Reading a nanobody interface with a response regulator

The target, a response regulator from Oceanospirillales (possibly just one domain of it): MATILLVDDDEQFRYTAKQMLQIDNYRVIEASQGKEAIKALESHHDIELVITDICMPEMDGTELIRSLKERYPSLPVLAISGGQRTLNSRFTLGSARMAGAEQTLTKPISLAKFREAVRESLARSALR

The starting binder, a 112-residue nanobody: EVQLVESGGGLVQAGGSLRLSCVASGIILEEMVMAWYRQPPGNERDWVATIIEEHTNYADSVKGRFTVSRDNAKNTLYLQMNSLEPEDTATYYCWDAFSNIWGQGTLVTVSS

Here is the predicted structure of the unmutated complex.
Amino acid sequence: MATILLVDDDEQFRYTAKQMLQIDNYRVIEASQGKEAIKALESHHDIELVITDICMPEMDGTELIRSLKERYPSLPVLAISGGQRTLNSRFTLGSARMAGAEQTLTKPISLAKFREAVRESLARSALR
Amino acid sequence: EVQLVESGGGLVQAGGSLRLSCVASGIILEEMVMAWYRQPPGNERDWVATIIEEHTNYADSVKGRFTVSRDNAKNTLYLQMNSLEPEDTATYYCWDAFSNIWGQGTLVTVSS
């Protein structure tokens, strides 16, 4: 059973994504912001994937990804960006990849796309 | 563009039933993670039910009374509400969770 850190300041989205991940038999640790995410990683050494929204108001998700890669270079990061933000989602996802995100998802996100991205990211984590 | 349009709300007496509909365009509902939320007057939006493929989950306050379902041919999400209570009075919204798209809502008023 893989353990996933889910980082998103939107409580409603985070709750629903957690439900979906639990249906797929993942253990989910939640964080609402980047500082919480880092504390979770310091406390939980079995986290195999970080899923993060890059458009968080208190900490740019790109900054979080960069910090994670400096401290946990082998830990895959799946970045999510909605096309409904003021920034172009292609530009924002490009920044996430430059910061080190292994995969990125643009909304709207189907269940199949989300599952595939998680599975592929975890497969890369197994090589650490 | 993704659009969600709720309908079927109205005034109903306690103990009655209503079926809400949410018609989607721009997405295929079967492929999405969908939920129903409600906002009672003067209160925060509360989770009602979630449907993910064949899996359904319900808030404790509505279990056994409400049923979420989907008609894939019509690309429509339903909420069947039975044994309605005055506490069920709220504006009901459907939500495409991963796209973060909300409908405009439909008002349900349950009178005693």

The site combines target helix residues, including Gln12, Phe13, Thr16, Gln19, Met20, Ile23, Leu111, Phe114 and Arg115, with a loop running from Lys107 to Ser110. Numbering runs sequentially along each chain and follows no antibody scheme. All structures and outcomes here are computed predictions, untested by experiment. Each variant is built on and compared with the reference, the best design so far, and replacements are always in the binder.

Variant 1. What is the net effect of Thr50 to His, Glu53 to Tyr and Trp95 to His? Prediction: a net loss in binding. In the reference, Thr50 hydrogen-bonds to target Gln19, Glu53 forms a salt bridge with target Arg115, and Trp95 rests against target Gln12 and Phe13. The variant has no reliable modelled pose, so the loss cannot be traced to any one of these.

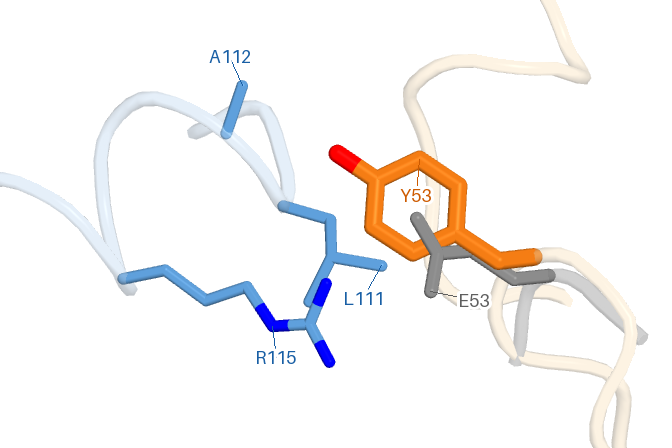
Glu53 to Tyr beside target Leu111 and Arg115, with the old side chain gray, the new one orange and target residues blue. Each close-up shows one of several predicted models, with close polar atoms joined by dashes; some don't hold up in repeat predictions, and the text doesn't count them.

Variant 2. How does binding shift, if at all, with Glu53 to Tyr, Trp95 to Gln and Phe98 to Glu? Prediction: it shifts sharply downward, with no dependable pose. Phe98, in the CDR3 loop, normally fills a hydrophobic patch of target Phe13, Ala17, Met20, Ile109 and Phe114. Burying a charge there is probably costly, though the other replacements may contribute.

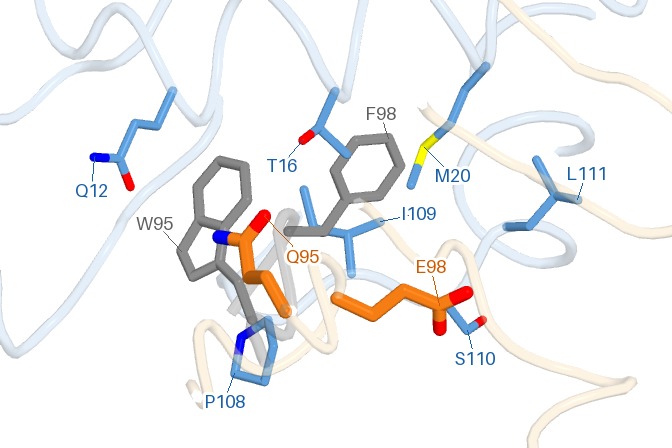
Phe98 to Glu and Trp95 to Gln, with target Gln12, Thr16, Met20 and Ile109.

Variant 3. Is there any cause for worry in Met32 to Gln, Glu53 to Leu and Asn100 to Asp? Prediction: no, binding seems about the same, and the reference stays. Gln32 only grazes target Ser110, where Met32 packed. Leu53 keeps contact with target Leu111 but gives up the salt bridge, and Asp100 brings a like charge near target Asp10. Binder Ser99 leaves target Pro108, while a new backbone hydrogen bond from Phe98 to target Ile109 may offset these costs.

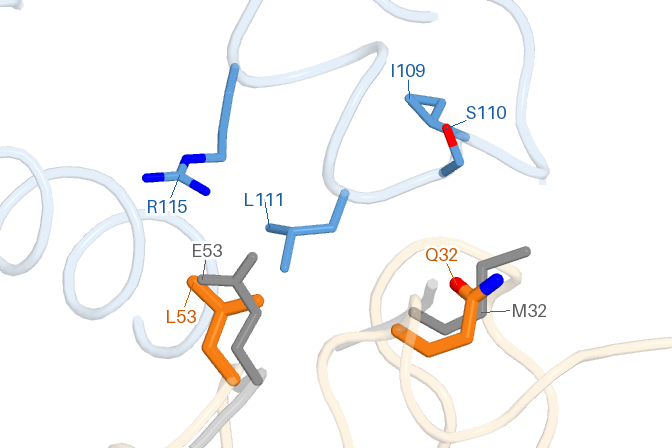
Glu53 to Leu and Met32 to Gln, with target Ser110, Leu111 and Arg115.

Variant 4. What would you expect from Phe98 to Pro? Prediction: expect weaker binding. Proline touches target Pro108 and Ile109 but loses the phenyl ring's contacts with Phe13, Ala17, Met20 and Phe114. Binder Val33 picks up target Met20, yet the patch apparently needs a side chain with more reach.

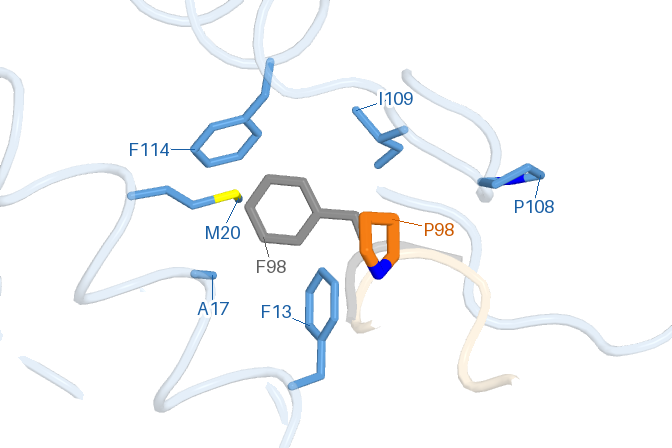
Phe98 to Pro, with target Phe13, Met20, Pro108, Ile109 and Phe114.

Variant 5. Would Ile52 to Gly with Phe98 to Met make a stronger or weaker binder? Prediction: much weaker, and no pose can be trusted. Ile52, in CDR2, covers target Gln19, Met20, Ile23 and Leu111, and glycine has no side chain to do that job. Methionine is hydrophobic but more flexible than phenylalanine, so two anchors may be loosened at once.

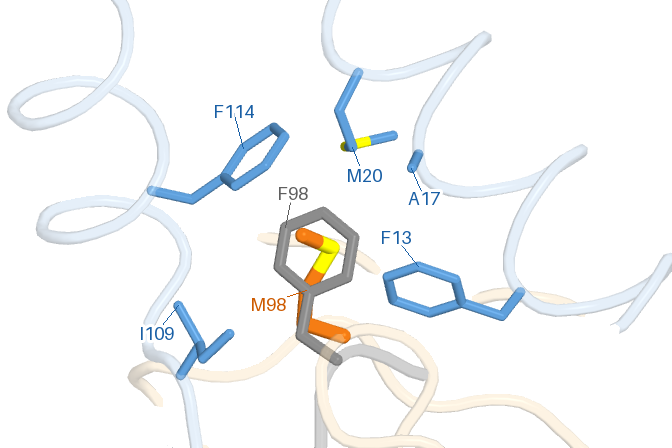
Phe98 to Met, with target Phe13, Met20, Ile109 and Phe114.

Variant 6. How does Ser99 to Asn alter the way the binder recognises the target? Prediction: recognition improves, and this becomes the reference. Asn99 keeps serine's contact with target Pro108 and adds a hydrogen bond to the backbone of Ile109, plausibly because its amide reaches farther than a hydroxyl. Elsewhere, binder Asn57 gains a hydrogen bond to target Gln19.

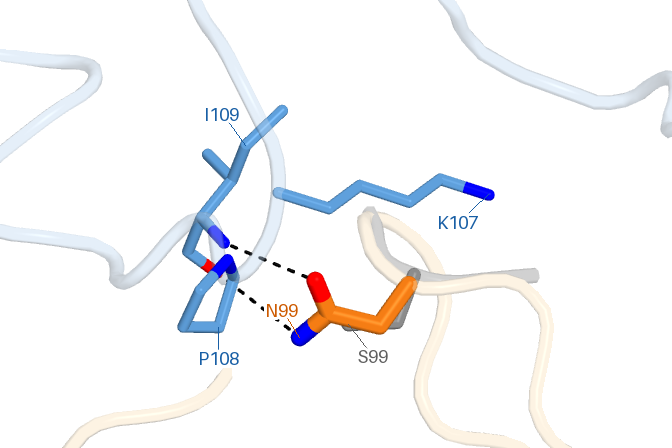
Ser99 to Asn, with target Lys107, Pro108 and Ile109.

Variant 7. What is the net effect of Asn57 to Leu, Ala97 to Pro and Phe98 to Ile? Prediction: a large net loss in binding. Leucine cannot make Asn57's hydrogen bond, proline constrains the backbone where Ala97 meets target Thr16, and isoleucine reshapes the hydrophobic anchor. With no credible pose, the cause remains open.

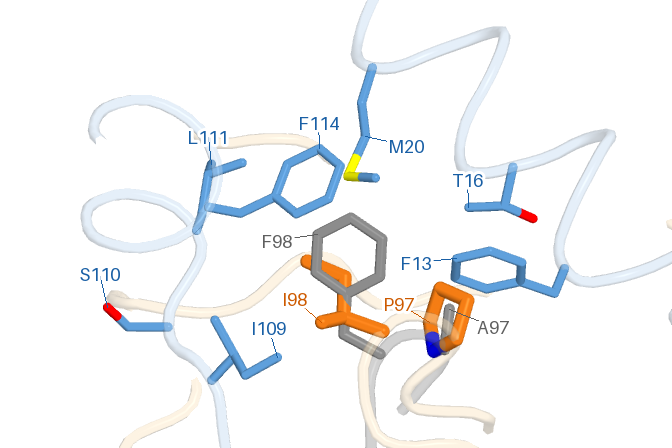
Phe98 to Ile and Ala97 to Pro, with target Phe13, Thr16, Met20 and Leu111.

Variant 8. How does binding shift with just Ala97 to Pro and Phe98 to Ile? Prediction: it shifts far downward, again without a settled pose. Asn57 is intact, so the CDR3 pair is enough to cause the loss in this reference. A rigid proline next to a branched isoleucine may not fit among the surrounding residues.

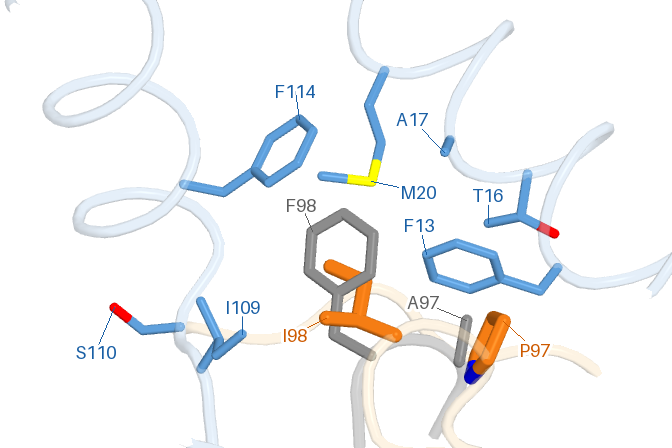
Phe98 to Ile and Ala97 to Pro, with target Phe13, Thr16, Ala17 and Met20.

Variant 9. Should Asn57 to Leu with Phe98 to Ile worry us? Prediction: yes, binding worsens. Ile98 contacts target Met20, Ile109 and Leu111 and makes a backbone hydrogen bond to Lys107, but misses Phe13, Ala17 and Phe114. Leu57 trades its hydrogen bond for packing against target Gln19, and binder Thr50 loses its own packing there. The loss is milder than in variant 7, which suggests that Pro97 adds strain in this setting.

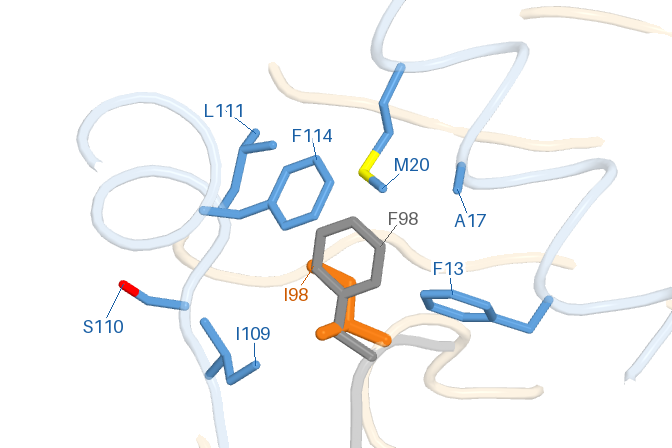
Phe98 to Ile, with target Phe13, Met20, Ile109, Leu111 and Phe114.

Variant 10. What would you expect from Trp95 to Ser, Ala97 to Pro and Phe98 to Ile? Prediction: expect stronger binding, and all three replacements enter the reference. Ser95 makes no lasting contact, giving up tryptophan's hold on target Gln12 and Phe13. Pro97 now meets target Gln12 as well as Thr16, while Ile98 lies against Phe13, Thr16, Ala17 and Met20 and hydrogen-bonds through its backbone to Lys107. Binder Val33 moves from target Leu111 to Met20. Only Ser95 separates this design from variant 8, so removing the bulky ring probably gives the Pro97 and Ile98 pair room to settle.

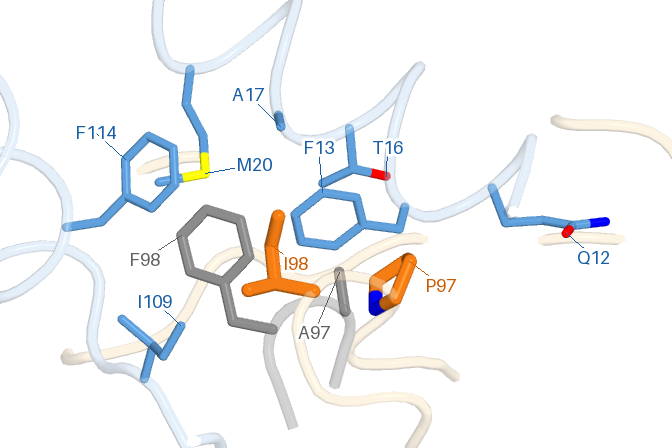
Phe98 to Ile and Ala97 to Pro, with target Gln12, Phe13, Thr16 and Met20.

Variant 11. Would Ile52 to Val with Asn57 to Leu make a stronger or weaker binder? Prediction: stronger, and both are carried forward. The shorter Val52 keeps target Ile23 and Leu111 while releasing Gln19 and Met20. Leu57 packs against target Gln19 in place of the hydrogen bond, and binder Trp47 joins it. Binder Ile98 exchanges target Met20 for Phe114. The surfaces may nest better this way, but neither replacement can take the credit alone.

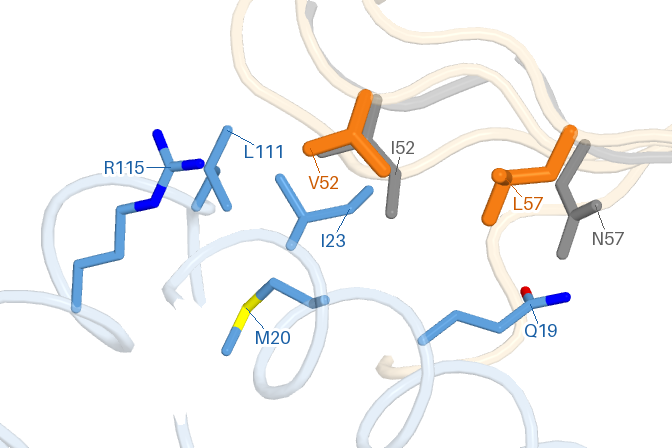
Ile52 to Val and Asn57 to Leu, with target Gln19, Met20, Ile23 and Leu111.

Variant 12. How do Glu31 to Asp, Thr50 to Tyr and Asn100 to Phe alter recognition? Prediction: recognition worsens greatly, leaving no convincing pose. Glu31 bonds to target Leu111 backbone to backbone, which aspartate could in principle preserve, and Asn100 only brushes target Asp10 and Gln84. Tyrosine may be too large for Thr50's place against target Gln19, although nothing isolates that effect.

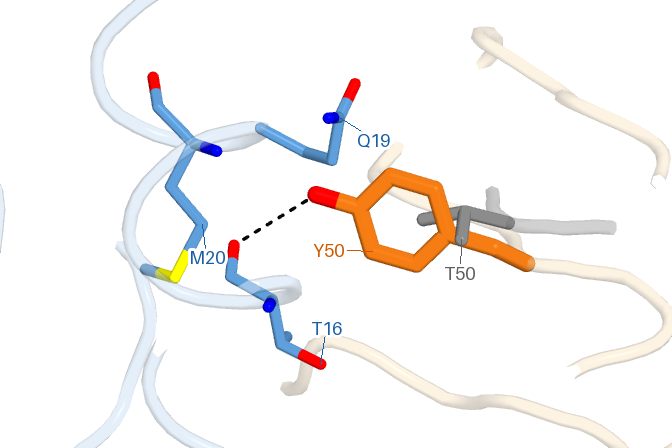
Thr50 to Tyr, with target Thr16, Gln19 and Met20.

Variant 13. What is the net effect of Ile98 to Thr and Asn99 to Phe? Prediction: a large net loss in binding, with the pose unresolved. Threonine brings a hydroxyl to where Ile98 meets target Phe13 and Phe114, and phenylalanine has no side-chain group to bond with the backbone of target Ile109. Both positions probably receive the opposite of the chemistry they need.

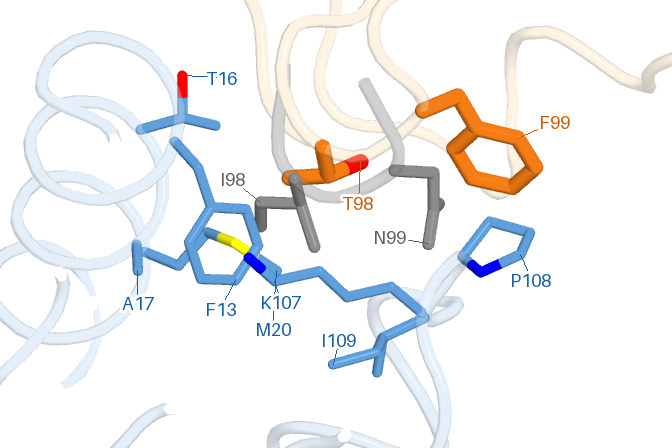
Ile98 to Thr and Asn99 to Phe, with target Phe13, Lys107, Pro108 and Ile109.

Variant 14. How does binding shift with Asn100 to Phe alone? Prediction: it shifts downward. Where asparagine hardly reached the target, the ring contacts target Asp10, Phe13, Arg85 and Lys107, but binder Ile98 loses target Phe114. Packing on this largely charged rim may come at the expense of the hydrophobic centre.

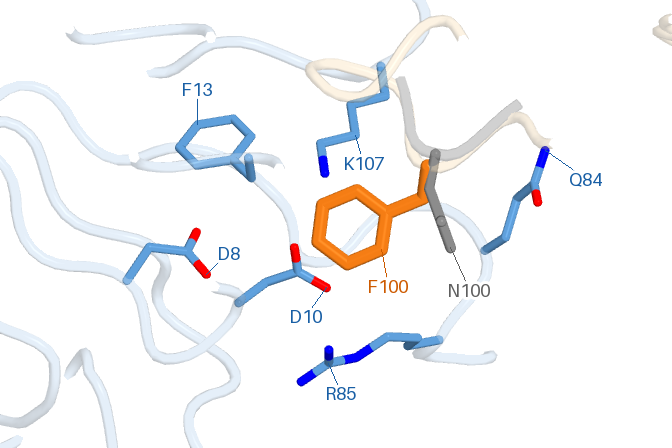
Asn100 to Phe, with target Asp10, Phe13, Arg85 and Lys107.

Variant 15. Is Glu53 to Tyr, on its own, anything to worry about? Prediction: yes, binding weakens. Tyr53 still touches target Leu111 and Arg115 but cannot form the salt bridge. Since variant 3 loses that bridge without a net penalty, albeit alongside other replacements, the ring's bulk may matter as well as the missing charge.

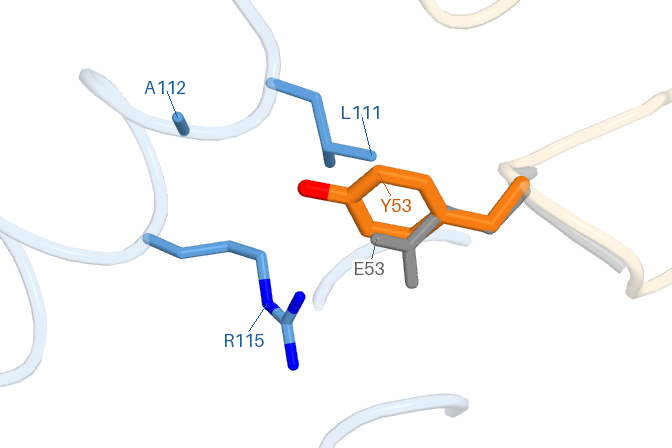
Glu53 to Tyr, with target Leu111, Ala112 and Arg115.

Variant 16. What would you expect from Pro97 to Phe, Ile98 to Phe and Asn99 to Ser? Prediction: expect much weaker binding. Phe97 exchanges target Gln12 for Phe13, Phe98 spreads over Phe13, Met20, Ile109 and Phe114, and Ser99 hydrogen-bonds to Lys107 and Ile109. Farther away, binder Val33 and Val52 gain hydrophobic contacts, but Val33 leaves target Thr16, Tyr37 leaves target Gln12, and Thr50 loses its bond to target Gln19. Adjacent rings may lever the binder off that helix, though the contacts do not fully explain so large a drop.

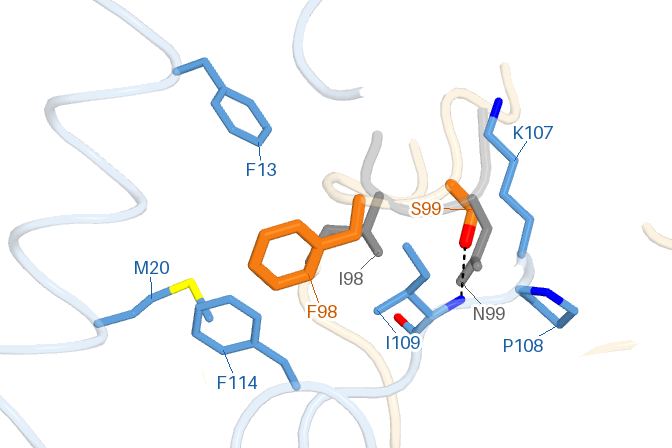
Ile98 to Phe and Asn99 to Ser, with the old binder laid onto the new pose beside target Phe13, Lys107, Ile109 and Phe114.

The best design overall is variant 11, which is predicted to bind far better than the start and has a confidently modelled interface. It carries Ile52 to Val, Asn57 to Leu, Trp95 to Ser, Ala97 to Pro, Phe98 to Ile and Ser99 to Asn.

Its sequence: EVQLVESGGGLVQAGGSLRLSCVASGIILEEMVMAWYRQPPGNERDWVATIVEEHTLYADSVKGRFTVSRDNAKNTLYLQMNSLEPEDTATYYCSDPINNIWGQGTLVTVSS

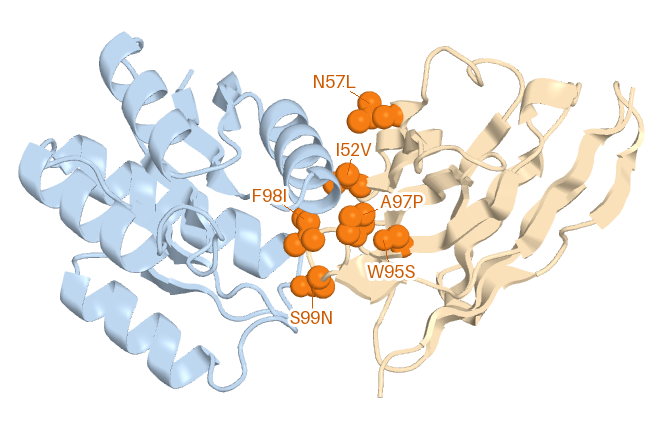
The whole final complex, with the target pale blue, the binder pale orange and side chains that differ from the start as orange spheres.

For this target, the predictions favor a hydrophobic anchor at binder position 98, reaching target Phe13 and Phe114. Isoleucine serves well with Pro97, provided Trp95 gives way to the small Ser95. Next door, they favor Asn99 for its hydrogen bond to the target's Ile109 backbone. In CDR2, they favor a small hydrogen-bonding Thr50 and aliphatic Leu57 at target Gln19, a compact Val52 against target Ile23 and Leu111, and Glu53 facing target Arg115. Binder Glu31, Met32 and Val33, with framework Tyr37, Trp47 and Trp102, complete the interface.

The predictions disfavor tyrosine at binder position 53, phenylalanine at 100, and proline at 98. Less certainly, because these come only in combinations, they disfavor polar or charged residues at 98, glycine at 52, and rings at 50 or aromatic side chains at 97 and 99.